Designing a minibinder against a MoaD/ThiS family protein

The target, a MoaD/ThiS family protein from the TACK group: MKDMKLKFLGKPRELLGKELTIDLEDRVTLREIINTLPEEVQKLITDGKKFKMIVLINGVSAESKGGLEAEVGPEDEIIIMPEVGGGYSLFTLDRKE

The starting binder, 63 residues long: SPKKALMYFAFPVLFSAARRRVNYLRSLRKNGKITEEEFRRLVEQAWKKATDLMFEVQDFVEQ

Co-folded model of the target and the binder:
């Protein structure tokens, strides 16, 4: 298989859908892949220096593999999801937005 | 929407469960109960289980 998959949960999924397939011949950085996304989604994922969301490369944290400079390529699966471990407020549930 | 509330409830629970599992695995590695290779494999498995469930929840929410 020669395709890389980006899979999304939370707000990025609401904006871009569940999955994108990117046809890559060579390995590139995660920053380069994120730069191909709409600017609105880029801003959800990163501030340009650090992740604002959880990013997994084949089930492993991108932070442990170099962060934005982590190398990715064909046949990789990347999952992008909001960080939700900081306490989930009752106010958020009541809004149901 | 009532369906979207399920996601807001379920995602923190699934994420927290995965983090607790990973913390436990770190303890096992520090205590010499598992190897570095076993730790990496089990951590990948914990996150795969959590994310698989999160995808199922959001699939349901979006039906």
């Amino acid at each position: 298989m020669k395709d890389m998959k980006l899979k999304f949960l939370g707000k990025p999924r609401e904006l871009l859908g569940k999955e994108l397939t990117i046809d890559l011949e060579d390995r590139v950085t995660l920053r380069e892949i994120i730069n191909t996304l709409p600017e609105e989604v880029q801003k959800l994922i990163t501030d340009g220096k650090k992740f604002k969301m959880i990013v997994l490369i084949n089930g492993v944290s991108a932070e442990s593999k170099g962060g934005l400079e982590a190398e990715v390529g064909p046949e990789d699966e990347i999952i992008i999801m909001p960080e939700v471990g900081g306490g989930y407020s009752l106010f958020t549930l009541d809004r149901k937005e | 929407s009532p369906k979207k509330a399920l996601m807001y409830f379920a995602f923190p629970v699934l994420f927290s469960a995965a983090r607790r599992r990973v913390n436990y695995l770190r303890s096992l590695r520090k205590n010499g109960k598992i190897t570095e290779e076993e730790f990496r494999r089990l951590v990948e498995q914990a996150w795969k289980k959590a994310t698989d469930l999160m995808f199922e929840v959001q699939d349901f929410v979006e039906q």

The target site combines a hydrophobic strand surface (Leu9, Ile79, Met81), a charged patch (Arg13, Glu14, Lys18) and a loop (Pro82 to Gly86) leading into a helix that bears Leu90 and Phe91. The binder presents two helices to it. All structures and outcomes here are computational predictions, and none comes from an assay. Each step mutates the parent, meaning the best design so far, and is compared with it.

1. Q: What does P12R do in the binder's first helix? A: It gives a predicted gain and is carried forward. Arginine, like proline before it, only grazes target Val84. The pose shifts, with binder Tyr8 reaching target Pro82 and binder Phe15 leaving target Met81. Removing a proline may relax the helix, since no new contact at the mutated position explains the gain.

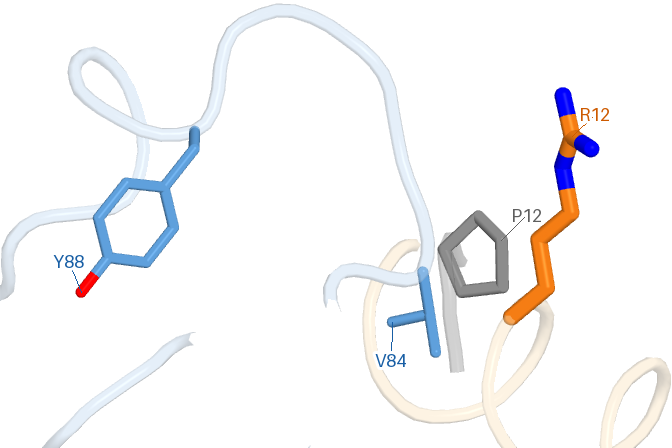
P12R near target Val84 and Tyr88, with the old side chain gray, the new one orange and target residues blue. Here and below, any dashes link polar atoms that lie close in one sampled model; the description keeps to bonds found in a majority of the models.

2. Q: How do K4A, F11E and F15V fare together in the first helix? A: They bring a large predicted loss. Ala4 gives up the salt bridge to target Glu14, and Glu11 trades target Leu9 and Val84 for Pro82, while Val15 keeps target Ile54 and Val84. The pose shifts too. Placing a charge by a nonpolar surface may be costly, but no mutation can be singled out.

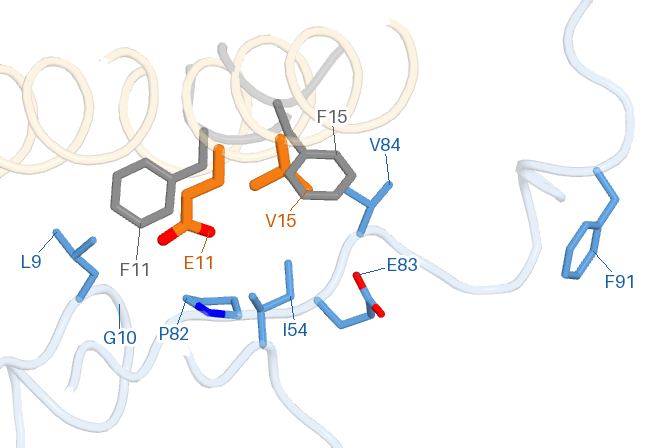
F15V and F11E among target Leu9, Ile54, Pro82 and Val84.

3. Q: What follows from F15Y? A: Predicted binding is essentially unchanged, so the parent stays. Tyrosine keeps phenylalanine's packing against target Ile54 and Val84 and also meets Gly85. There seems to be room for the hydroxyl, but little reward.

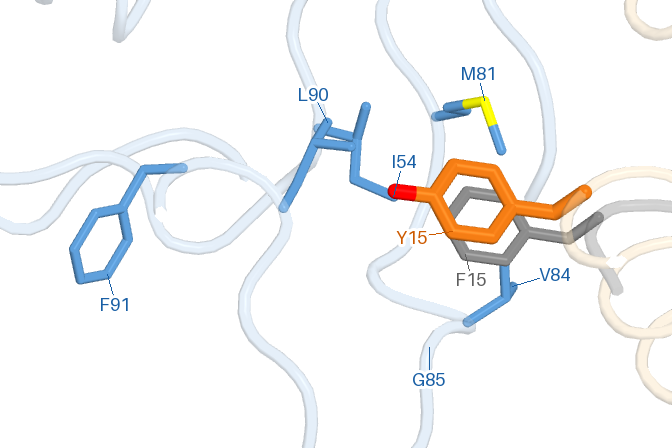
F15Y beside target Ile54, Val84 and Gly85.

4. Q: What about D59N in the second helix? A: It is predicted to weaken binding. Asp59 forms salt bridges with target Arg13 and Lys18, whereas asparagine only hydrogen-bonds to Arg13. Binder Phe55 also loses touch with target Lys18. The side chains are similar in size, so the negative charge probably matters.

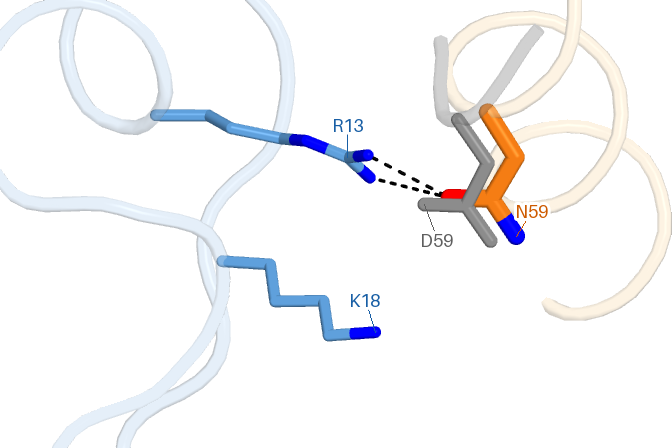
D59N facing target Arg13 and Lys18.

5. Q: How does F11Y compare with the parent? A: It underperforms in silico by a wide margin. Both rings lie against target Leu9 and Val84, so the contacts do not explain the drop. One possibility is that the hydroxyl is buried without a hydrogen-bonding partner.

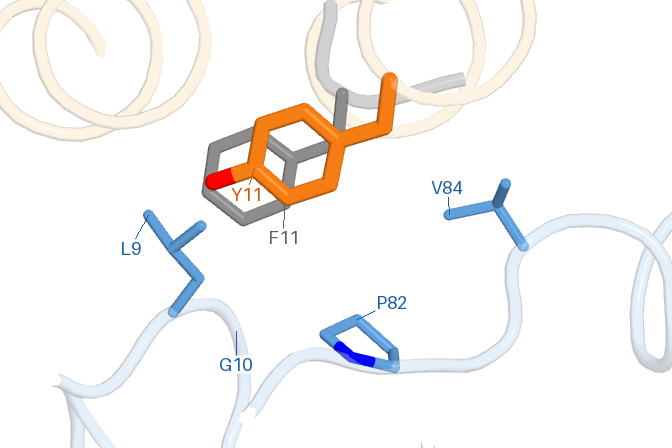
F11Y next to target Leu9, Gly10, Pro82 and Val84.

6. Q: What happens with M54N in the second helix? A: The predicted loss is large. Met54 rests on target Leu9 and Met81, and with asparagine the binder can no longer be placed reliably. A short, polar amide is likely a poor substitute for a flexible hydrophobic chain on this surface.

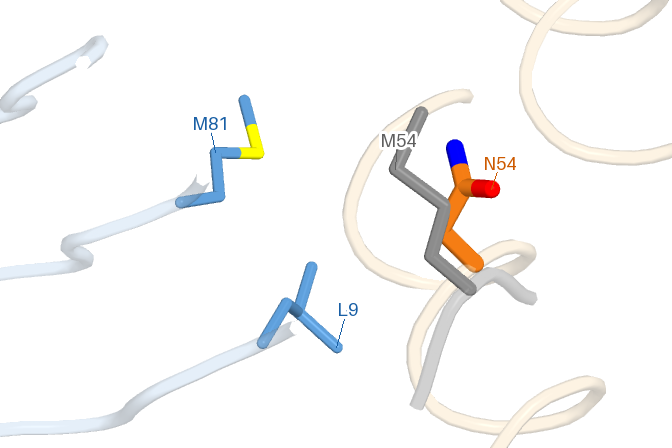
M54N by target Leu9 and Met81.

7. Q: What is the effect of W47L, also in the second helix? A: It is predicted to strengthen binding and becomes the parent. Tryptophan leans on target Leu93, while leucine settles against Leu90 and Phe91. Binder Phe15 gains target Gly87, binder Arg19 hydrogen-bonds to the target's Gly86 backbone, and binder Phe11 moves from target Leu9 and Val84 to Pro82. The smaller side chain may let the target's helix nestle closer.

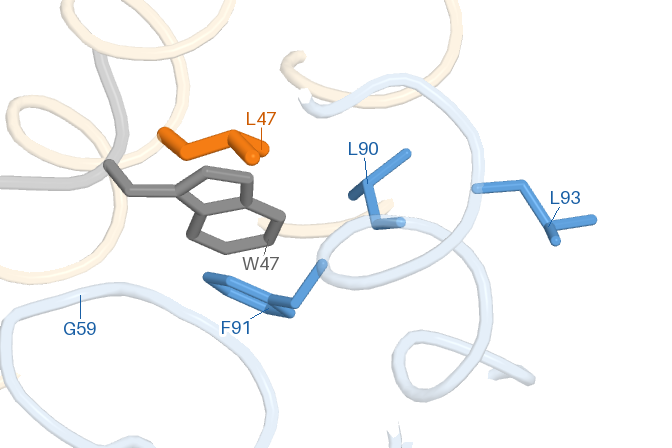
W47L with target Leu90, Phe91 and Leu93.

8. Q: How do F11M, M54I and F55M perform together? A: They are predicted to diminish binding sharply. Met11 adds target Met81 and Val84 to Pro82, but Ile54 loses Met81 and only brushes Leu9. Met55 keeps target Lys7 and Leu9 while dropping Phe8, Lys18 and Ile79. Every replacement is hydrophobic, which suggests that shape matters too, though their effects cannot be separated.

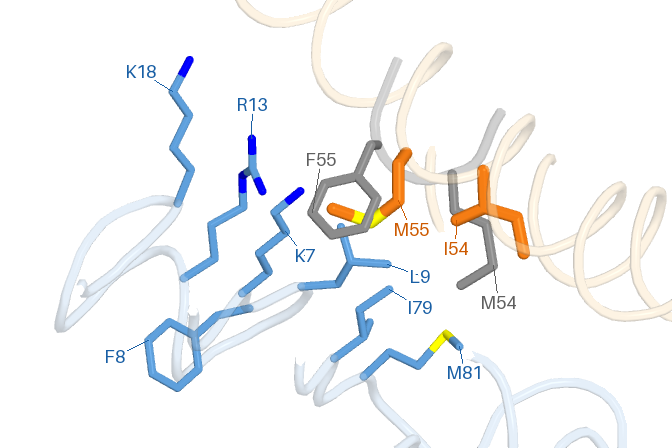
F55M and M54I over target Phe8, Leu9, Ile79 and Met81.

9. Q: What comes of L47I, F55H and E62Y in the second helix? A: A large predicted loss follows, and the binder's placement becomes uncertain. In the parent, Leu47 meets target Leu90 and Phe91, Phe55 covers the strand surface, and Glu62 pairs with target Arg13. Altered branching, a more polar ring and a lost charge could each contribute.

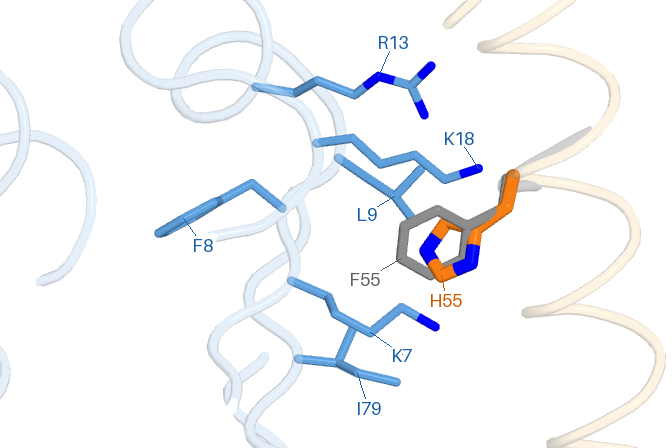
F55H, laid onto the parent's pose, near target Phe8, Leu9, Lys18 and Ile79.

10. Q: How does F15E fare? A: It underperforms in silico. Phe15 now contacts target Ile54, Met81, Val84, Gly87 and Phe91, and glutamate exchanges all this for a hydrogen bond to the Gly85 backbone. Binder Arg19 also loses its bond to target Gly86. Given that tyrosine is tolerated, this pocket seems to prefer a ring to a charge.

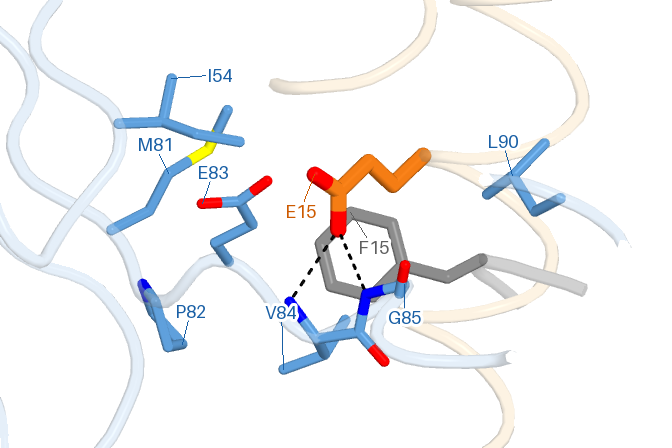
F15E near target Ile54, Met81, Val84 and Gly85.

11. Q: What do R19E, T51A and F55A do? A: Together they are predicted to weaken binding greatly. Glu19 loses the hydrogen bond to target Gly86 and keeps only a light touch on Leu90. Ala51 packs against target Met81, which threonine only skims, but Ala55 gives up nearly all of phenylalanine's reach. The pose shifts. Losing that ring is a plausible cause, though it is not tested alone.

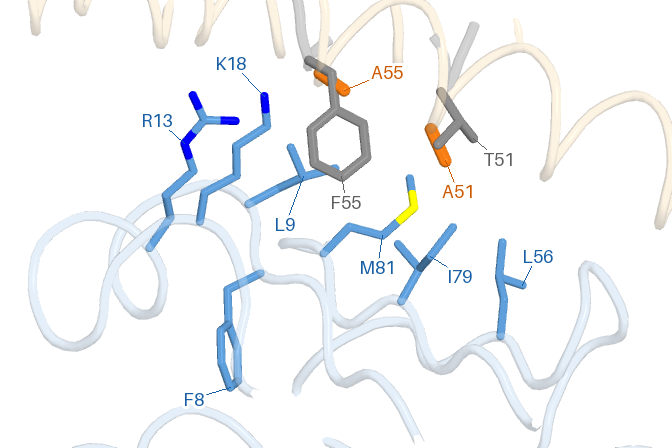
F55A and T51A with target Phe8, Leu9, Ile79 and Met81.

12. Q: What results from F11T, E44D and E62D? A: The set underperforms badly in silico. Thr11 contacts target Val84 in place of Pro82, and position 44 has no lasting contact before or after. Asp62 keeps the salt bridge to target Arg13 but not the packing against it. Binder Met54 also leaves target Leu9. The shorter side chains may collectively loosen the fit.

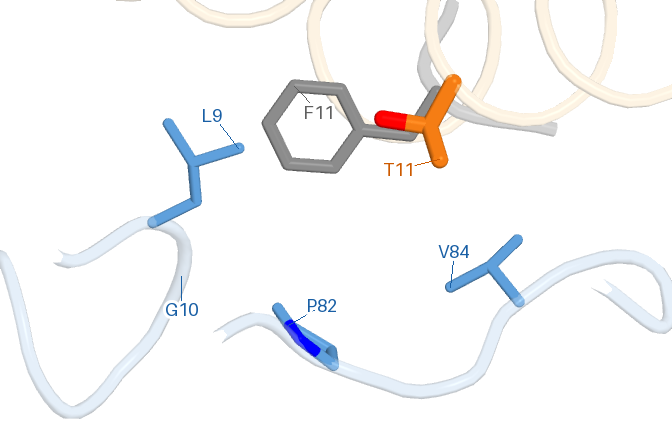
F11T near target Leu9, Pro82 and Val84.

13. Q: What about Y8F, R19A and E62A? A: They produce a large predicted loss. Binder Phe8 still meets target Pro82 but cannot make tyrosine's hydrogen bond to the Lys11 backbone. Ala19 stays on target Leu90 without bonding to Gly86, and Ala62 forfeits the salt bridge to target Arg13. The missing polar links probably add up.

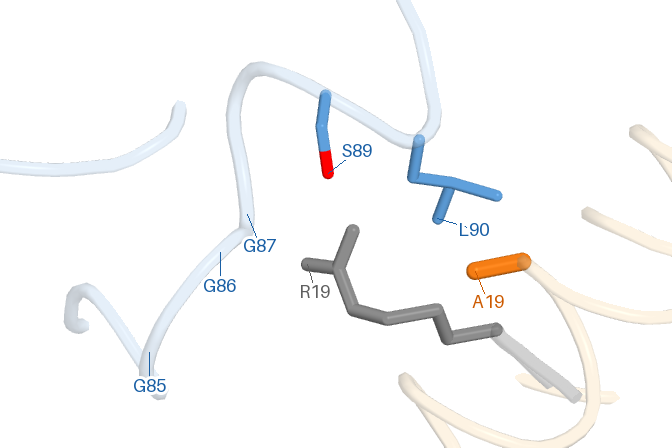
R19A beside target Gly86 and Leu90.

14. Q: What does E62G do alone? A: It is predicted to diminish binding. Glutamate both lies along target Arg13 and pairs with its charge, while glycine makes no lasting contact. This isolated mutation supports an acid here, although glycine may also fray the helix end.

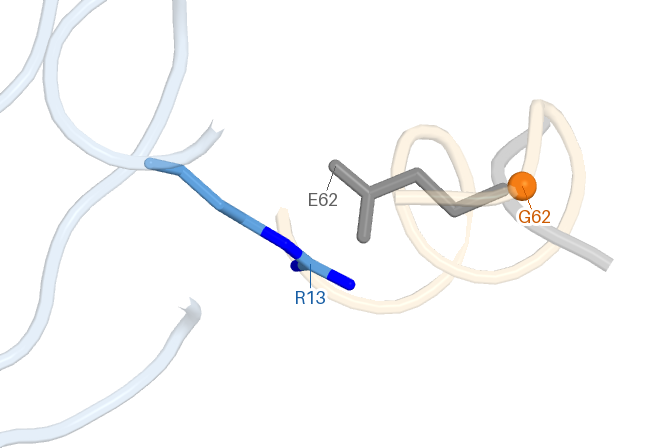
E62G opposite target Arg13.

15. Q: How does V22I in the first helix compare? A: It is about level with the parent in silico and is not kept. Valine packs against target Leu90, whereas isoleucine only grazes it and binder Phe15 picks up that contact. The extra carbon appears to bring no net benefit.

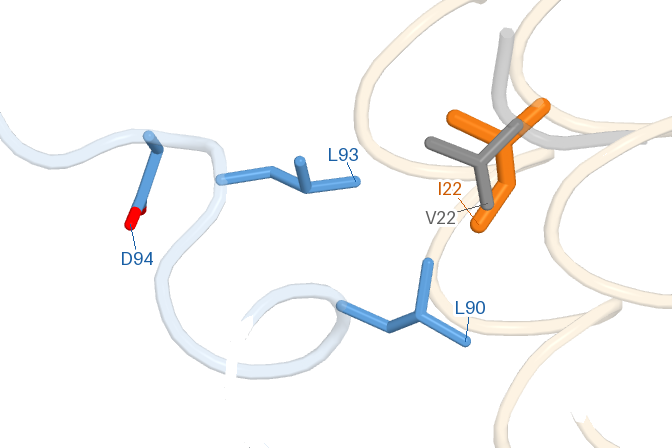
V22I near target Leu90, Leu93 and Asp94.

16. Q: How do F11W, E44R and T51V fare together? A: They are predicted to boost binding, and all are kept. Trp11 spans target Leu9, Gly10, Pro82 and Val84, where phenylalanine meets only Pro82. Arg44 brushes target Asn58 and Val60, while glutamate has no lasting partner. Val51 firms up threonine's faint contacts with target Ile79 and Phe91, although binder Phe15 leaves target Ile54. Fuller hydrophobic packing may explain the gain, but the credit cannot be divided.

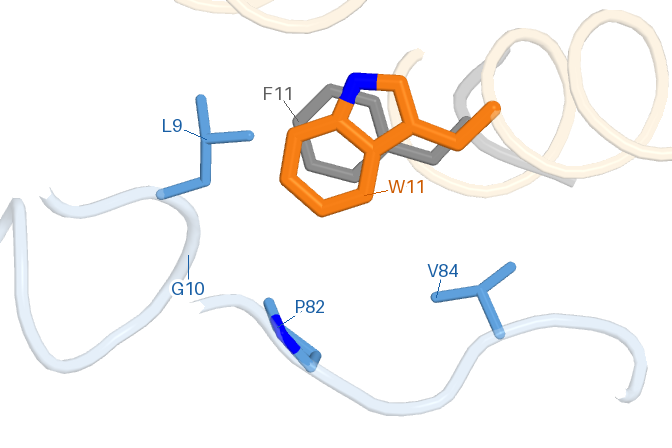
F11W against target Leu9, Gly10, Pro82 and Val84.

The best design carries F11W, P12R, E44R, W47L and T51V, with a confidently modelled interface and a large predicted gain over the start.

Its sequence: SPKKALMYFAWRVLFSAARRRVNYLRSLRKNGKITEEEFRRLVRQALKKAVDLMFEVQDFVEQ

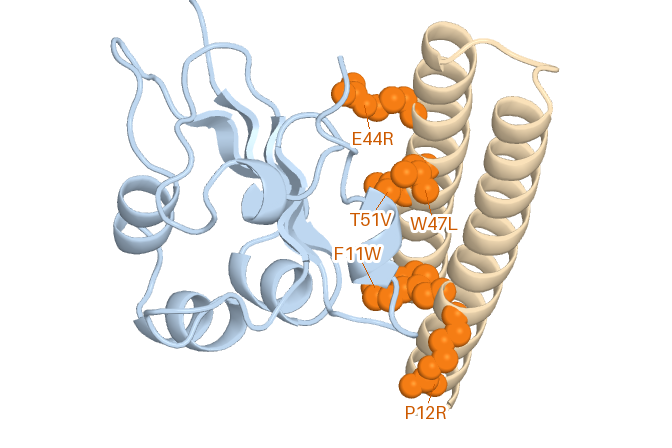
The final complex, with the target pale blue, the binder pale orange and side chains that differ from the start shown as orange spheres.

The predictions favor a hydrophobic center. Binder Met54 and Phe55 cover the target's strand surface around Leu9, while binder Leu47 and Val51 meet target Phe91. They also favor an aromatic ring at binder position 15 and either phenylalanine or tryptophan at 11, near target Pro82 and Val84. Tryptophan at 11 and valine at 51 have support only in combination.

Around that center, the predictions favor acids at binder positions 59 and 62, facing the target's basic patch, and arginine over proline at 12. Binder Lys4 and Arg19 link to target Glu14 and the Gly86 backbone, though neither is tested alone. The predictions argue against tyrosine at 11, glutamate at 15, asparagine at 54 or 59, glycine at 62 and a return to bulky tryptophan at 47. Every combination that replaces Phe55 also fares poorly in silico.